# A nanobody against ribosome maturation factor RimP

The target is ribosome maturation factor RimP from a Marinimicrobia bacterium.

Target sequence: MNKITQIVENYLSSDLILMDISENTRGNSIRVVIDAERPVTLDDTTTLSKKLRNDDELDIRFPDGFRLEVTTPGLNKALESPFQFRKNIDRKIKITFSNGDGTQTTKGTLIDANDTCVFIKENGQEFSLRYDQINSAKVIISFN

Starting nanobody, numbered sequentially along the chain: EVQLVESGGGLVQAGGSLRLSCVASGITIGNFLMAWYRQPPGNERDWVATIGYVQTEYADSVKGRFTVSRDNAKNTLYLQMNSLEPEDTATYYCWDERRQIWGQGTLVTVSS

Folding the sequences together gives this model.
């Protein structure tokens, strides 16, 4: 069990989820990625940063100090967990899924998601996909 | 406002057939994931069949005998049950995954 991961998890509020943690040994740096079903606020990241800055075990591990980044996932992150879909309801998504003997890609509006499946509307048709049918999904980011 | 109402249950002899209906109101069933479950007397609810957008699935105990289908014009889910056995005796329930609601159930009794 990674000790830095345990330290970060001990400081997380119950509604925050640790998505990734990385340590760069060359630069004495730690990067922590958090998310939540609700919007993550500046207060969430600032509070976790202050707690990690004051942790005695990190002070011992990095006696000359360390750089700390607490951030959220980027916009192009693939949707994998049910909570990621739930926070993107009403967004347009590109989804690739298994349809028996092959795969199919579609673009539609994510209208709902639960722990079993996502619910999509495309061209007036509404349908469900189970998560085990989904190969990949991303929010469509419109620049045009 | 949102309801699922099953019908079509009854008493049938072994080897017989029944067709169950589940009429939805307050929602359009579309191509959303729906399922049939059954609860034998004194037992827990068991999964029977699922109908999704592109595929259907059946419990091993009913494969080849039961067929799930839907008619979107009538907003109705069906379960065609053939070659009924006494072990199929149960209250049958319709399930809608999106609203996570059950119907009231319809009793099927298969006599030996």
């Amino acid at each position: 069990m990674n000790k830095i991961t345990q330290i970060v998890e001990n400081y997380l509020s119950s509604d925050l989820i640790l998505m990734d943690i990385s340590e760069n040994t060359r630069g004495n740096s730690i990067r922590v990625v958090i998310d939540a079903e609700r919007p993550v606020t500046l207060d969430d990241t600032t509070t976790l940063s202050k707690k990690l800055r004051n942790d005695d075990e990190l002070d011992i591990r990095f006696p000359d100090g360390f750089r700390l980044e607490v951030t959220t996932p980027g916009l192009n992150k693939a949707l994998e967990s049910p909570f990621q879909f739930r926070k993107n309801i009403d967004r347009k998504i590109k989804i690739t899924f298994s349809n028996g003997d092959g795969t199919q890609t579609t673009k539609g509006t994510l209208i709902d998601a639960n722990d079993t499946c996502v619910f999509i509307k495309e061209n007036g048709q509404e349908f469900s996909l189970r998560y085990d049918q989904i190969n990949s999904a991303k929010v469509i980011i419109s620049f045009n | 406002e949102v309801q699922l109402v099953e019908s079509g249950g009854g008493l049938v002899q072994a080897g017989g057939s029944l067709r169950l209906s589940c009429v939805a109101s307050g929602i359009t069933i579309g191509n959303f994931l729906m399922a049939w479950y059954r609860q034998p007397p004194g037992n827990e609810r068991d999964w029977v069949a699922t109908i999704g957008y592109v595929q259907t699935e059946y419990a091993d105990s009913v494969k080849g005998r039961f067929t799930v289908s839907r008619d979107n014009a009538k907003n109705t889910l069906y379960l065609q049950m053939n070659s009924l056995e006494p072990e199929d005796t149960a209250t049958y329930y319709c399930w809608d995954e999106r609203r996570q609601i059950w119907g009231q159930g319809t009793l099927v009794t298969v006599s030996s």

Every structure here is a computer model, and every outcome is a prediction drawn from such models rather than a measurement.

## Round 1: F32I

The swap F32I, in the nanobody's CDR1 loop, scores below the starting design. The original phenylalanine rests against target residues I111, F119, E126 and F127, a largely hydrophobic group. Isoleucine is also hydrophobic, but it is shorter and branched, and may not cover this surface as a flat ring does. The variant cannot be placed reliably on the target, so its contacts are unknown. The starting design remains the parent, the design on which the next swap is made.

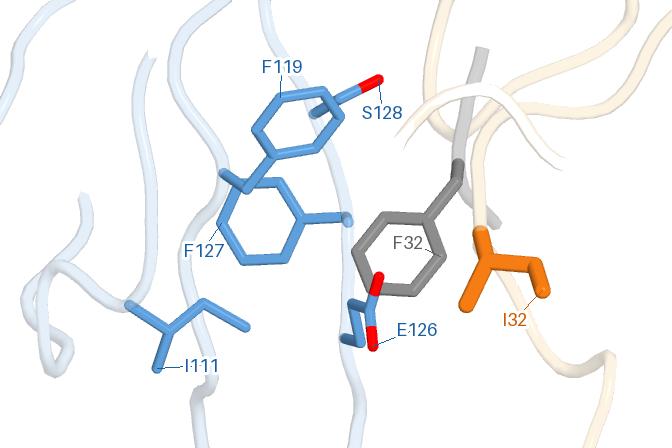
F32I beside target I111, F119, E126 and F127, with the old side chain in gray, the new one in orange and target residues in blue. Each close-up shows one of several predicted models, with close polar atoms joined by dashes; the discussion ignores those that don't recur across predictions.

## Round 2: G52L and R99K

Together, G52L in CDR2 and R99K in CDR3 score above the parent. Glycine 52 has no lasting contact with RimP, whereas leucine reaches target R130 and Q133, plausibly lying along the nonpolar stems of these polar side chains. Nearby, binder F32 gains contact with target S128, and binder Y53 with target L129.

Position 99 makes no steady contact as either arginine or lysine. The structure thus points toward the leucine, but neither swap is tested alone and the credit belongs to the pair. Both are carried forward.

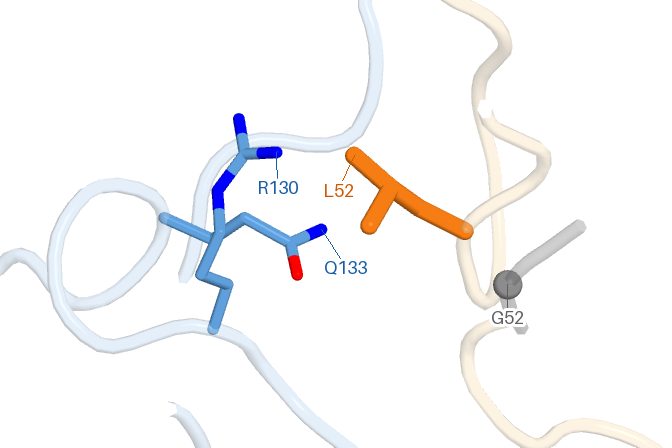
G52L with target residues R130 and Q133.

## Round 3: R98Y

With R98Y in CDR3, the design scores far below the parent. The arginine lies against target F119 and forms a salt bridge with target E126. Tyrosine could in principle meet the aromatic ring, but it has neither the positive charge nor the flexible reach of arginine, and either loss may matter. No dependable model of the complex emerges, and R98 stays.

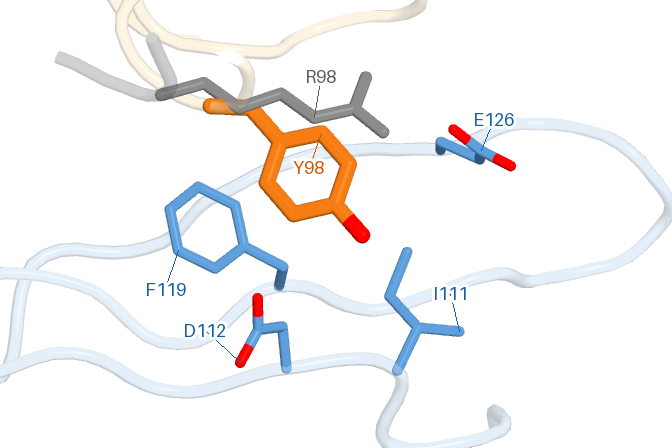
R98Y among target residues I111, D112, F119 and E126.

## Round 4: F32Y

F32Y scores far below the parent and is dropped. The binder's phenylalanine now touches target F119, E126, F127 and S128, and tyrosine adds only a hydroxyl to it. That group needs room and is costly to remove from water, so it may suit this site poorly. The variant's placement is too uncertain to check the idea.

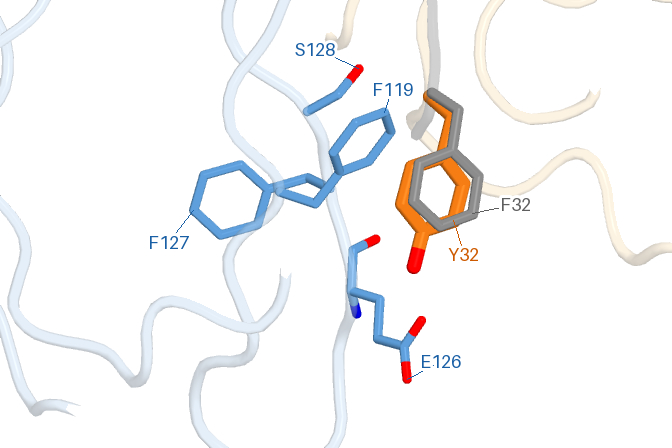
F32Y laid onto the parent's pose, beside target F119, E126, F127 and S128.

## Round 5: L52W

The L52W variant scores far below the parent. Leucine's contacts with target R130 and Q133 give way to a model with no trustworthy docking position. A plausible reading is that this site accommodates a medium aliphatic side chain but not a broad, rigid indole. The parent keeps L52.

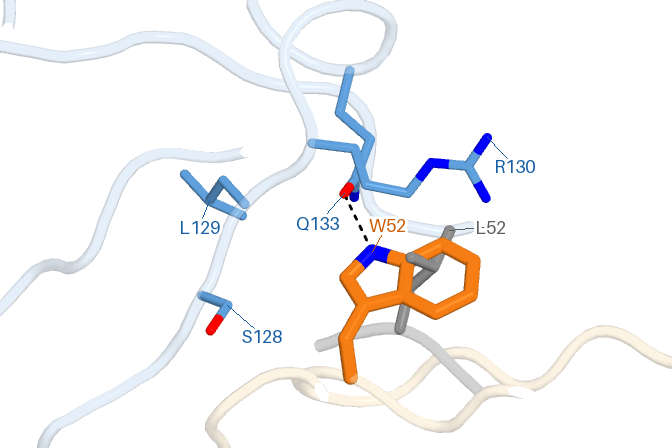
L52W near target S128, L129, R130 and Q133.

## Round 6: L52E

Placing an acid at the same position, L52E, gives a design that scores below the parent. Where leucine simply leans on target R130 and Q133, glutamate forms a salt bridge with the first and a hydrogen bond with the second. Elsewhere, hydrogen bonds involving backbone appear between binder N31 and target E126 and between binder E97 and target N114, and binder R98 pairs with target D112. Binder Y53, however, loses touch with target L129.

The new polar bonds may not repay the cost of stripping water from a carboxylate and giving up nonpolar contact. A design can gain bonds and still fare worse, and L52 is retained.

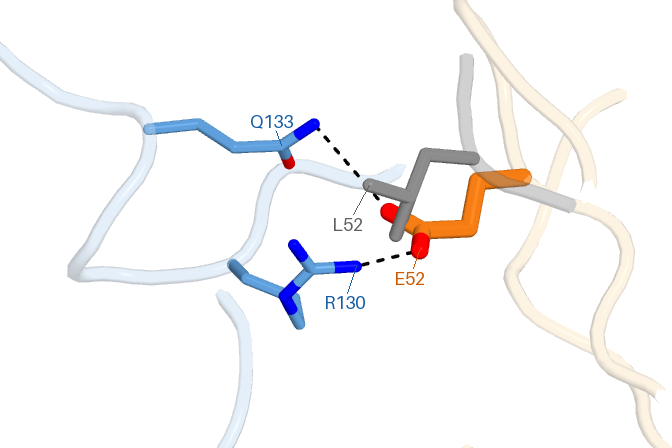
L52E with target R130 and Q133.

## Round 7: E97D

E97D, in CDR3, scores above the parent. Glutamate touches target T116 and hydrogen-bonds to it. Aspartate preserves both interactions and adds a hydrogen bond to target N114. The charge is unchanged and the side chain is one methylene shorter, so the gain probably comes from geometry: the carboxylate may sit better between these polar loop residues, with less flexibility to lose. This variant becomes the parent.

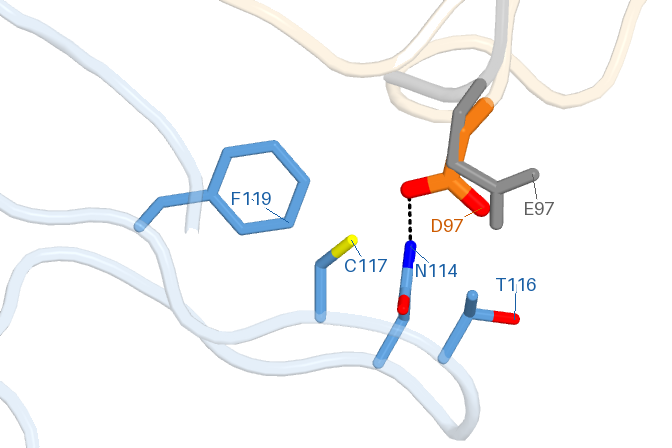
E97D beside target N114, T116, C117 and F119.

## Round 8: F32M and D97N

Combining F32M with D97N yields a design that scores far below the parent. Methionine removes the ring that meets target F119, E126, F127 and S128, while asparagine neutralizes the group that bonds to target N114 and T116. Either change could be responsible, and the complex is modelled too uncertainly to separate them. Neither is kept.

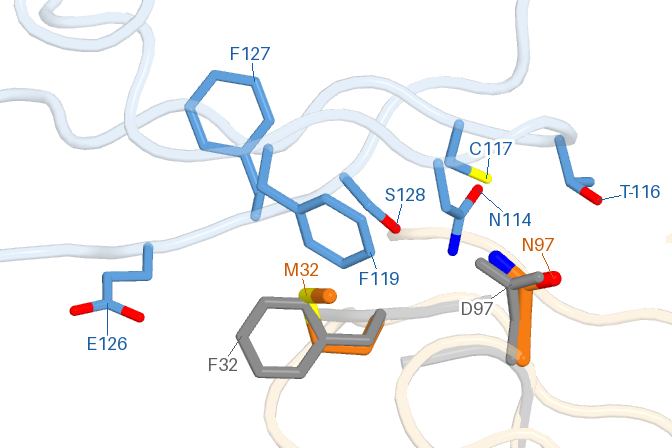
F32M and D97N laid onto the parent's pose, with target residues including N114, T116, F119 and F127.

## Round 9: D97T

On its own, D97T scores far below the parent. Threonine can form hydrogen bonds, but its hydroxyl is neutral and lies closer to the backbone than a carboxylate does. It may therefore be unable to reproduce aspartate's bonds to target N114 and T116, though no reliable structure is available to show this. D97 remains.

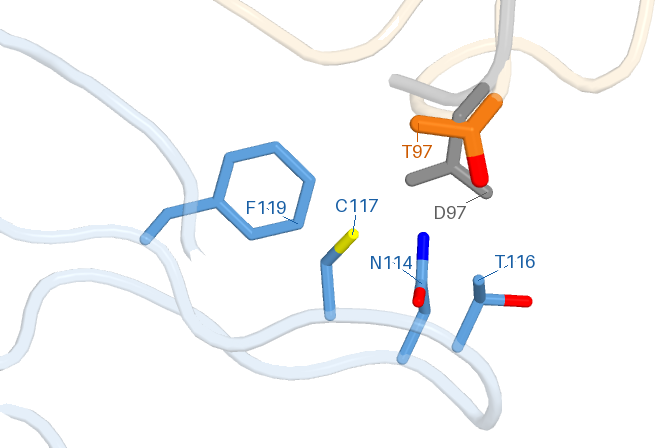
D97T superimposed on the parent's pose, near target N114, T116, C117 and F119.

## Round 10: F32Y

Tried on the parent that now carries D97, F32Y again scores far below it. This time the contacts can be read. Tyrosine stays against target F119, E126 and F127 and adds a hydrogen bond to E126, but loses phenylalanine's contact with target S128. So modest a change does not account for the size of the drop, although a penalty for partly burying the hydroxyl could contribute. The swap is discarded.

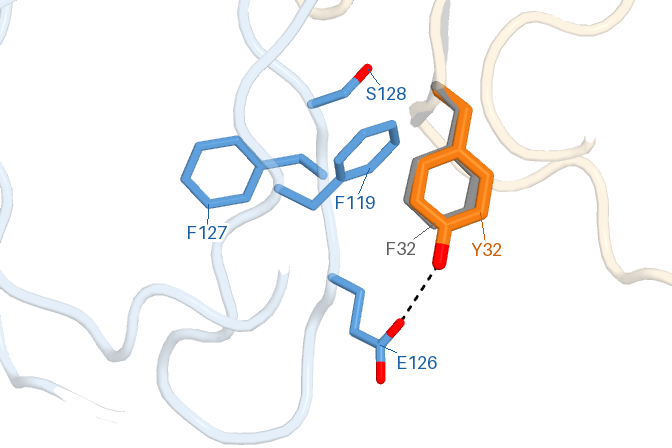
F32Y with target F119, E126, F127 and S128.

## Round 11: R98W

R98W scores far below the parent. In this parent the arginine's steady contact is with target F119, and it has no persistent salt bridge. Tryptophan might seem a natural partner for a phenylalanine, yet the variant finds no convincing position on RimP. As with tyrosine, an aromatic ring appears to be a poor substitute, and R98 is kept.

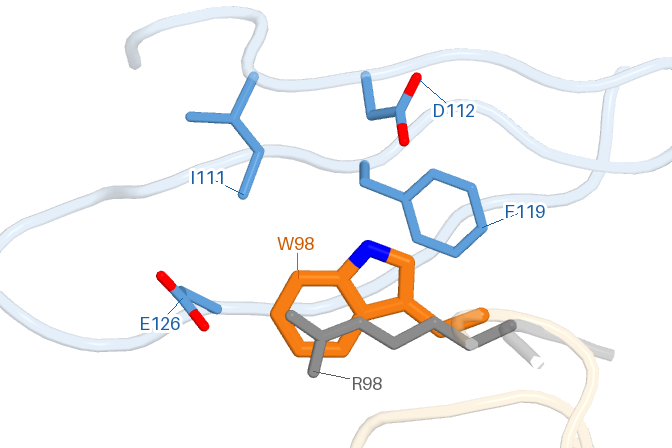
R98W near target I111, D112, F119 and E126.

## Round 12: R98M

Methionine at this position, R98M, also scores far below the parent and is set aside. It is long and flexible like arginine and could in principle lie against target F119, but the model leaves its contacts unresolved. Every replacement tried here removes the positive charge. This suggests that the charge matters even without a fixed salt bridge, perhaps through attraction to target D112 and E126 or to the face of the F119 ring.

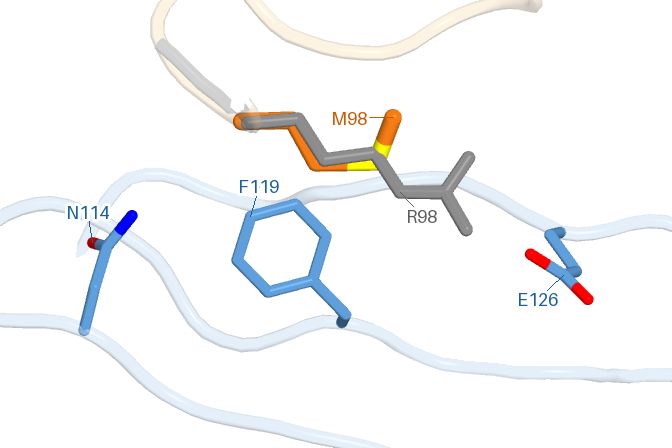
R98M laid onto the parent's pose, with target N114, F119 and E126.

## Round 13: L33M

The CDR1 swap L33M scores above the parent. Both leucine and methionine touch target C117 and R130, and both make a backbone hydrogen bond to target S128, so the contacts do not explain the gain. Possibly the unbranched methionine adapts more closely to the same surface. M33 is carried forward in the new parent.

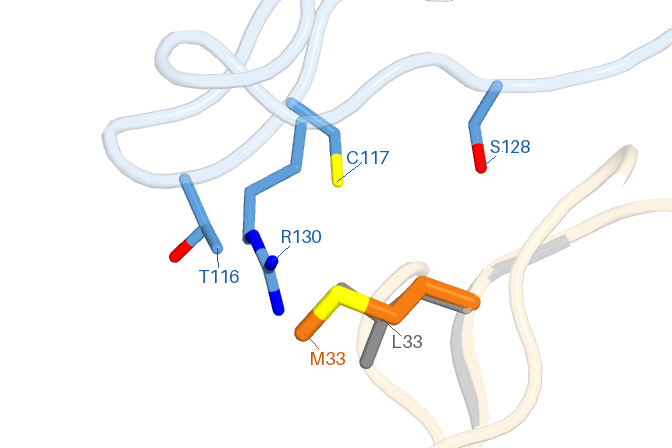
L33M beside target T116, C117, S128 and R130.

## Round 14: F32W

With the larger ring of F32W, the design scores below the parent. Tryptophan holds on to target F119 and S128 but loses phenylalanine's contacts with target E126 and F127. Binder N31 gains a backbone-to-backbone hydrogen bond with target E126, and binder R98 a salt bridge with target D112, without making up the difference. The site seems sensitive to ring shape, and F32 stays.

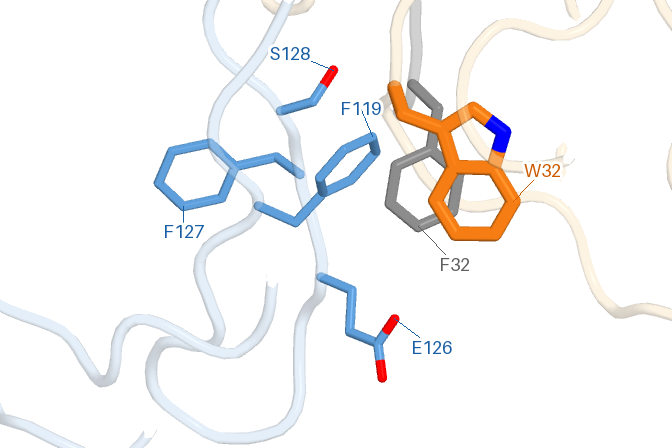
F32W among target F119, E126, F127 and S128.

## Round 15: F32L and Y53H

The pair F32L and Y53H scores far below the parent. Binder F32 and Y53 both touch target F127, and Y53, in CDR2, also lies against target F97 and L129. The swaps remove one ring and make the other smaller and more polar, which may erode this shared hydrophobic contact. With no credible arrangement of the two proteins, this round alone cannot divide the blame. The parent is unchanged.

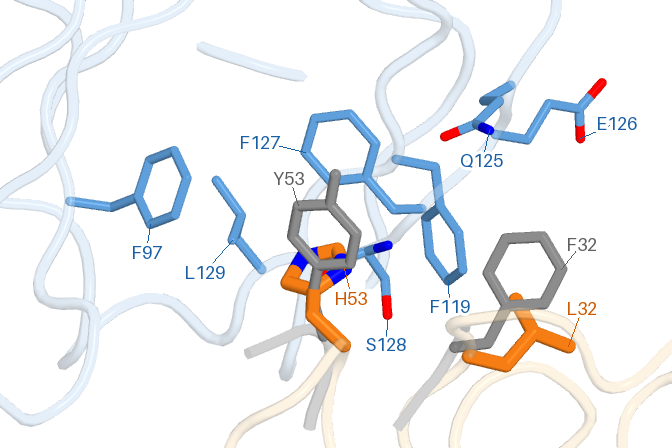
Y53H and F32L laid onto the parent's pose, with target residues including F97, F119, F127 and L129.

## Round 16: Y53L and R98V

A design carrying both Y53L and R98V scores far below the parent. Leucine replaces the ring that meets target F97, F127 and L129, and a short, neutral valine replaces the arginine next to target F119. The new contacts cannot be established. Since other swaps at binder position 98 cause large drops by themselves, this result says little about Y53L. Both are dropped.

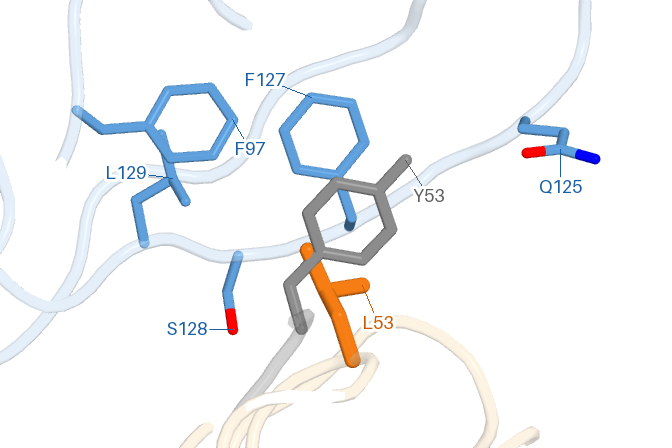
Y53L superimposed on the parent's pose, near target F97, F127 and L129.

## Round 17: F32V

F32V scores far below the parent. The nanobody is modelled in a different pose, in which valine has no lasting contact with RimP. This small, branched side chain is probably too short to span target F119, E126, F127 and S128, which suggests that the phenylalanine helps set the binder's orientation. The swap is not kept.

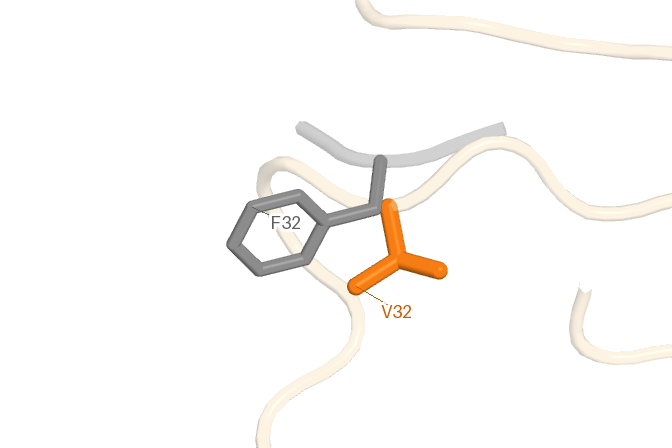
F32V, with the parent laid onto the variant's pose and no target residue near enough to draw.

## Round 18: F32L

Made alone, F32L scores below the parent. Leucine still reaches target F119 and E126 but no longer F127 or S128, and a new contact and salt bridge between binder R98 and target D112 do not compensate. It appears to fill only part of the space that the ring covers, so F32 is retained. The drop is smaller than in round 15, on the same parent, which implies that Y53H adds a cost of its own in that pair.

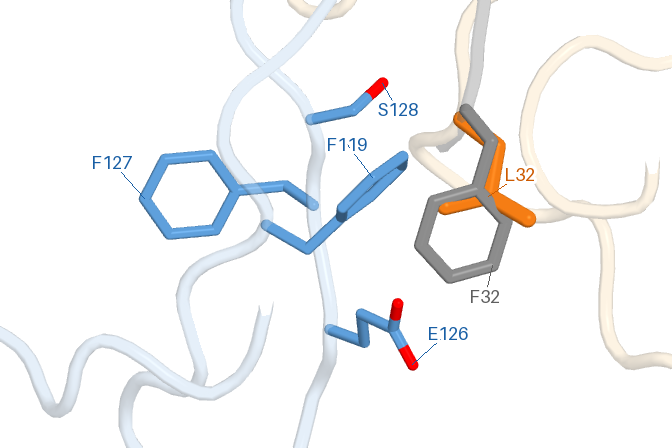
F32L with target F119, E126, F127 and S128.

## The final design

The best design is the one from round 13. It carries L33M, G52L, E97D and R99K, scores far above the starting nanobody, and has a confidently predicted interface.

Final sequence: EVQLVESGGGLVQAGGSLRLSCVASGITIGNFMMAWYRQPPGNERDWVATILYVQTEYADSVKGRFTVSRDNAKNTLYLQMNSLEPEDTATYYCWDDRKQIWGQGTLVTVSS

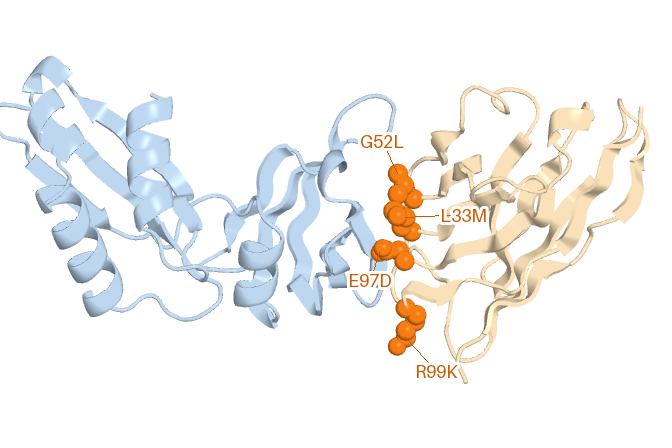
The whole final complex, with RimP in pale blue, the nanobody in pale orange and the side chains that differ from the start as orange spheres.

## What RimP wants from a binder

The predictions favor a binder that covers the hydrophobic side chains on RimP's strands with well-fitted rings. At binder position 32 they favor phenylalanine, against target F119, E126, F127 and S128, over every aliphatic or aromatic alternative tried. Binder Y53 extends this contact over target F97, F127 and L129, although the evidence for tyrosine comes only from paired swaps. Alongside, binder N31 and M33 form backbone hydrogen bonds with target S128, and methionine is preferred to leucine against target C117 and R130.

At binder position 52, facing target R130 and Q133, the predictions favor leucine's medium nonpolar side chain over tryptophan or glutamate. The final model also has binder V54 touching target N99, binder Q55 bonding to the backbone of target G100, and binder E57 pairing with target R130, but these positions are untested.

In CDR3, the favored residues are a short acid at 97, hydrogen-bonded to target N114 and T116, and arginine at 98, beside target F119. Binder K99 has no demonstrated role.

The predictions argue against resizing or hydroxylating the ring at 32, putting great bulk or an acid at 52, and removing the charge at 97 or 98. They also discourage trading well-fitted nonpolar contact for extra hydrogen bonds or salt bridges, since the variants that make this exchange score below their parents.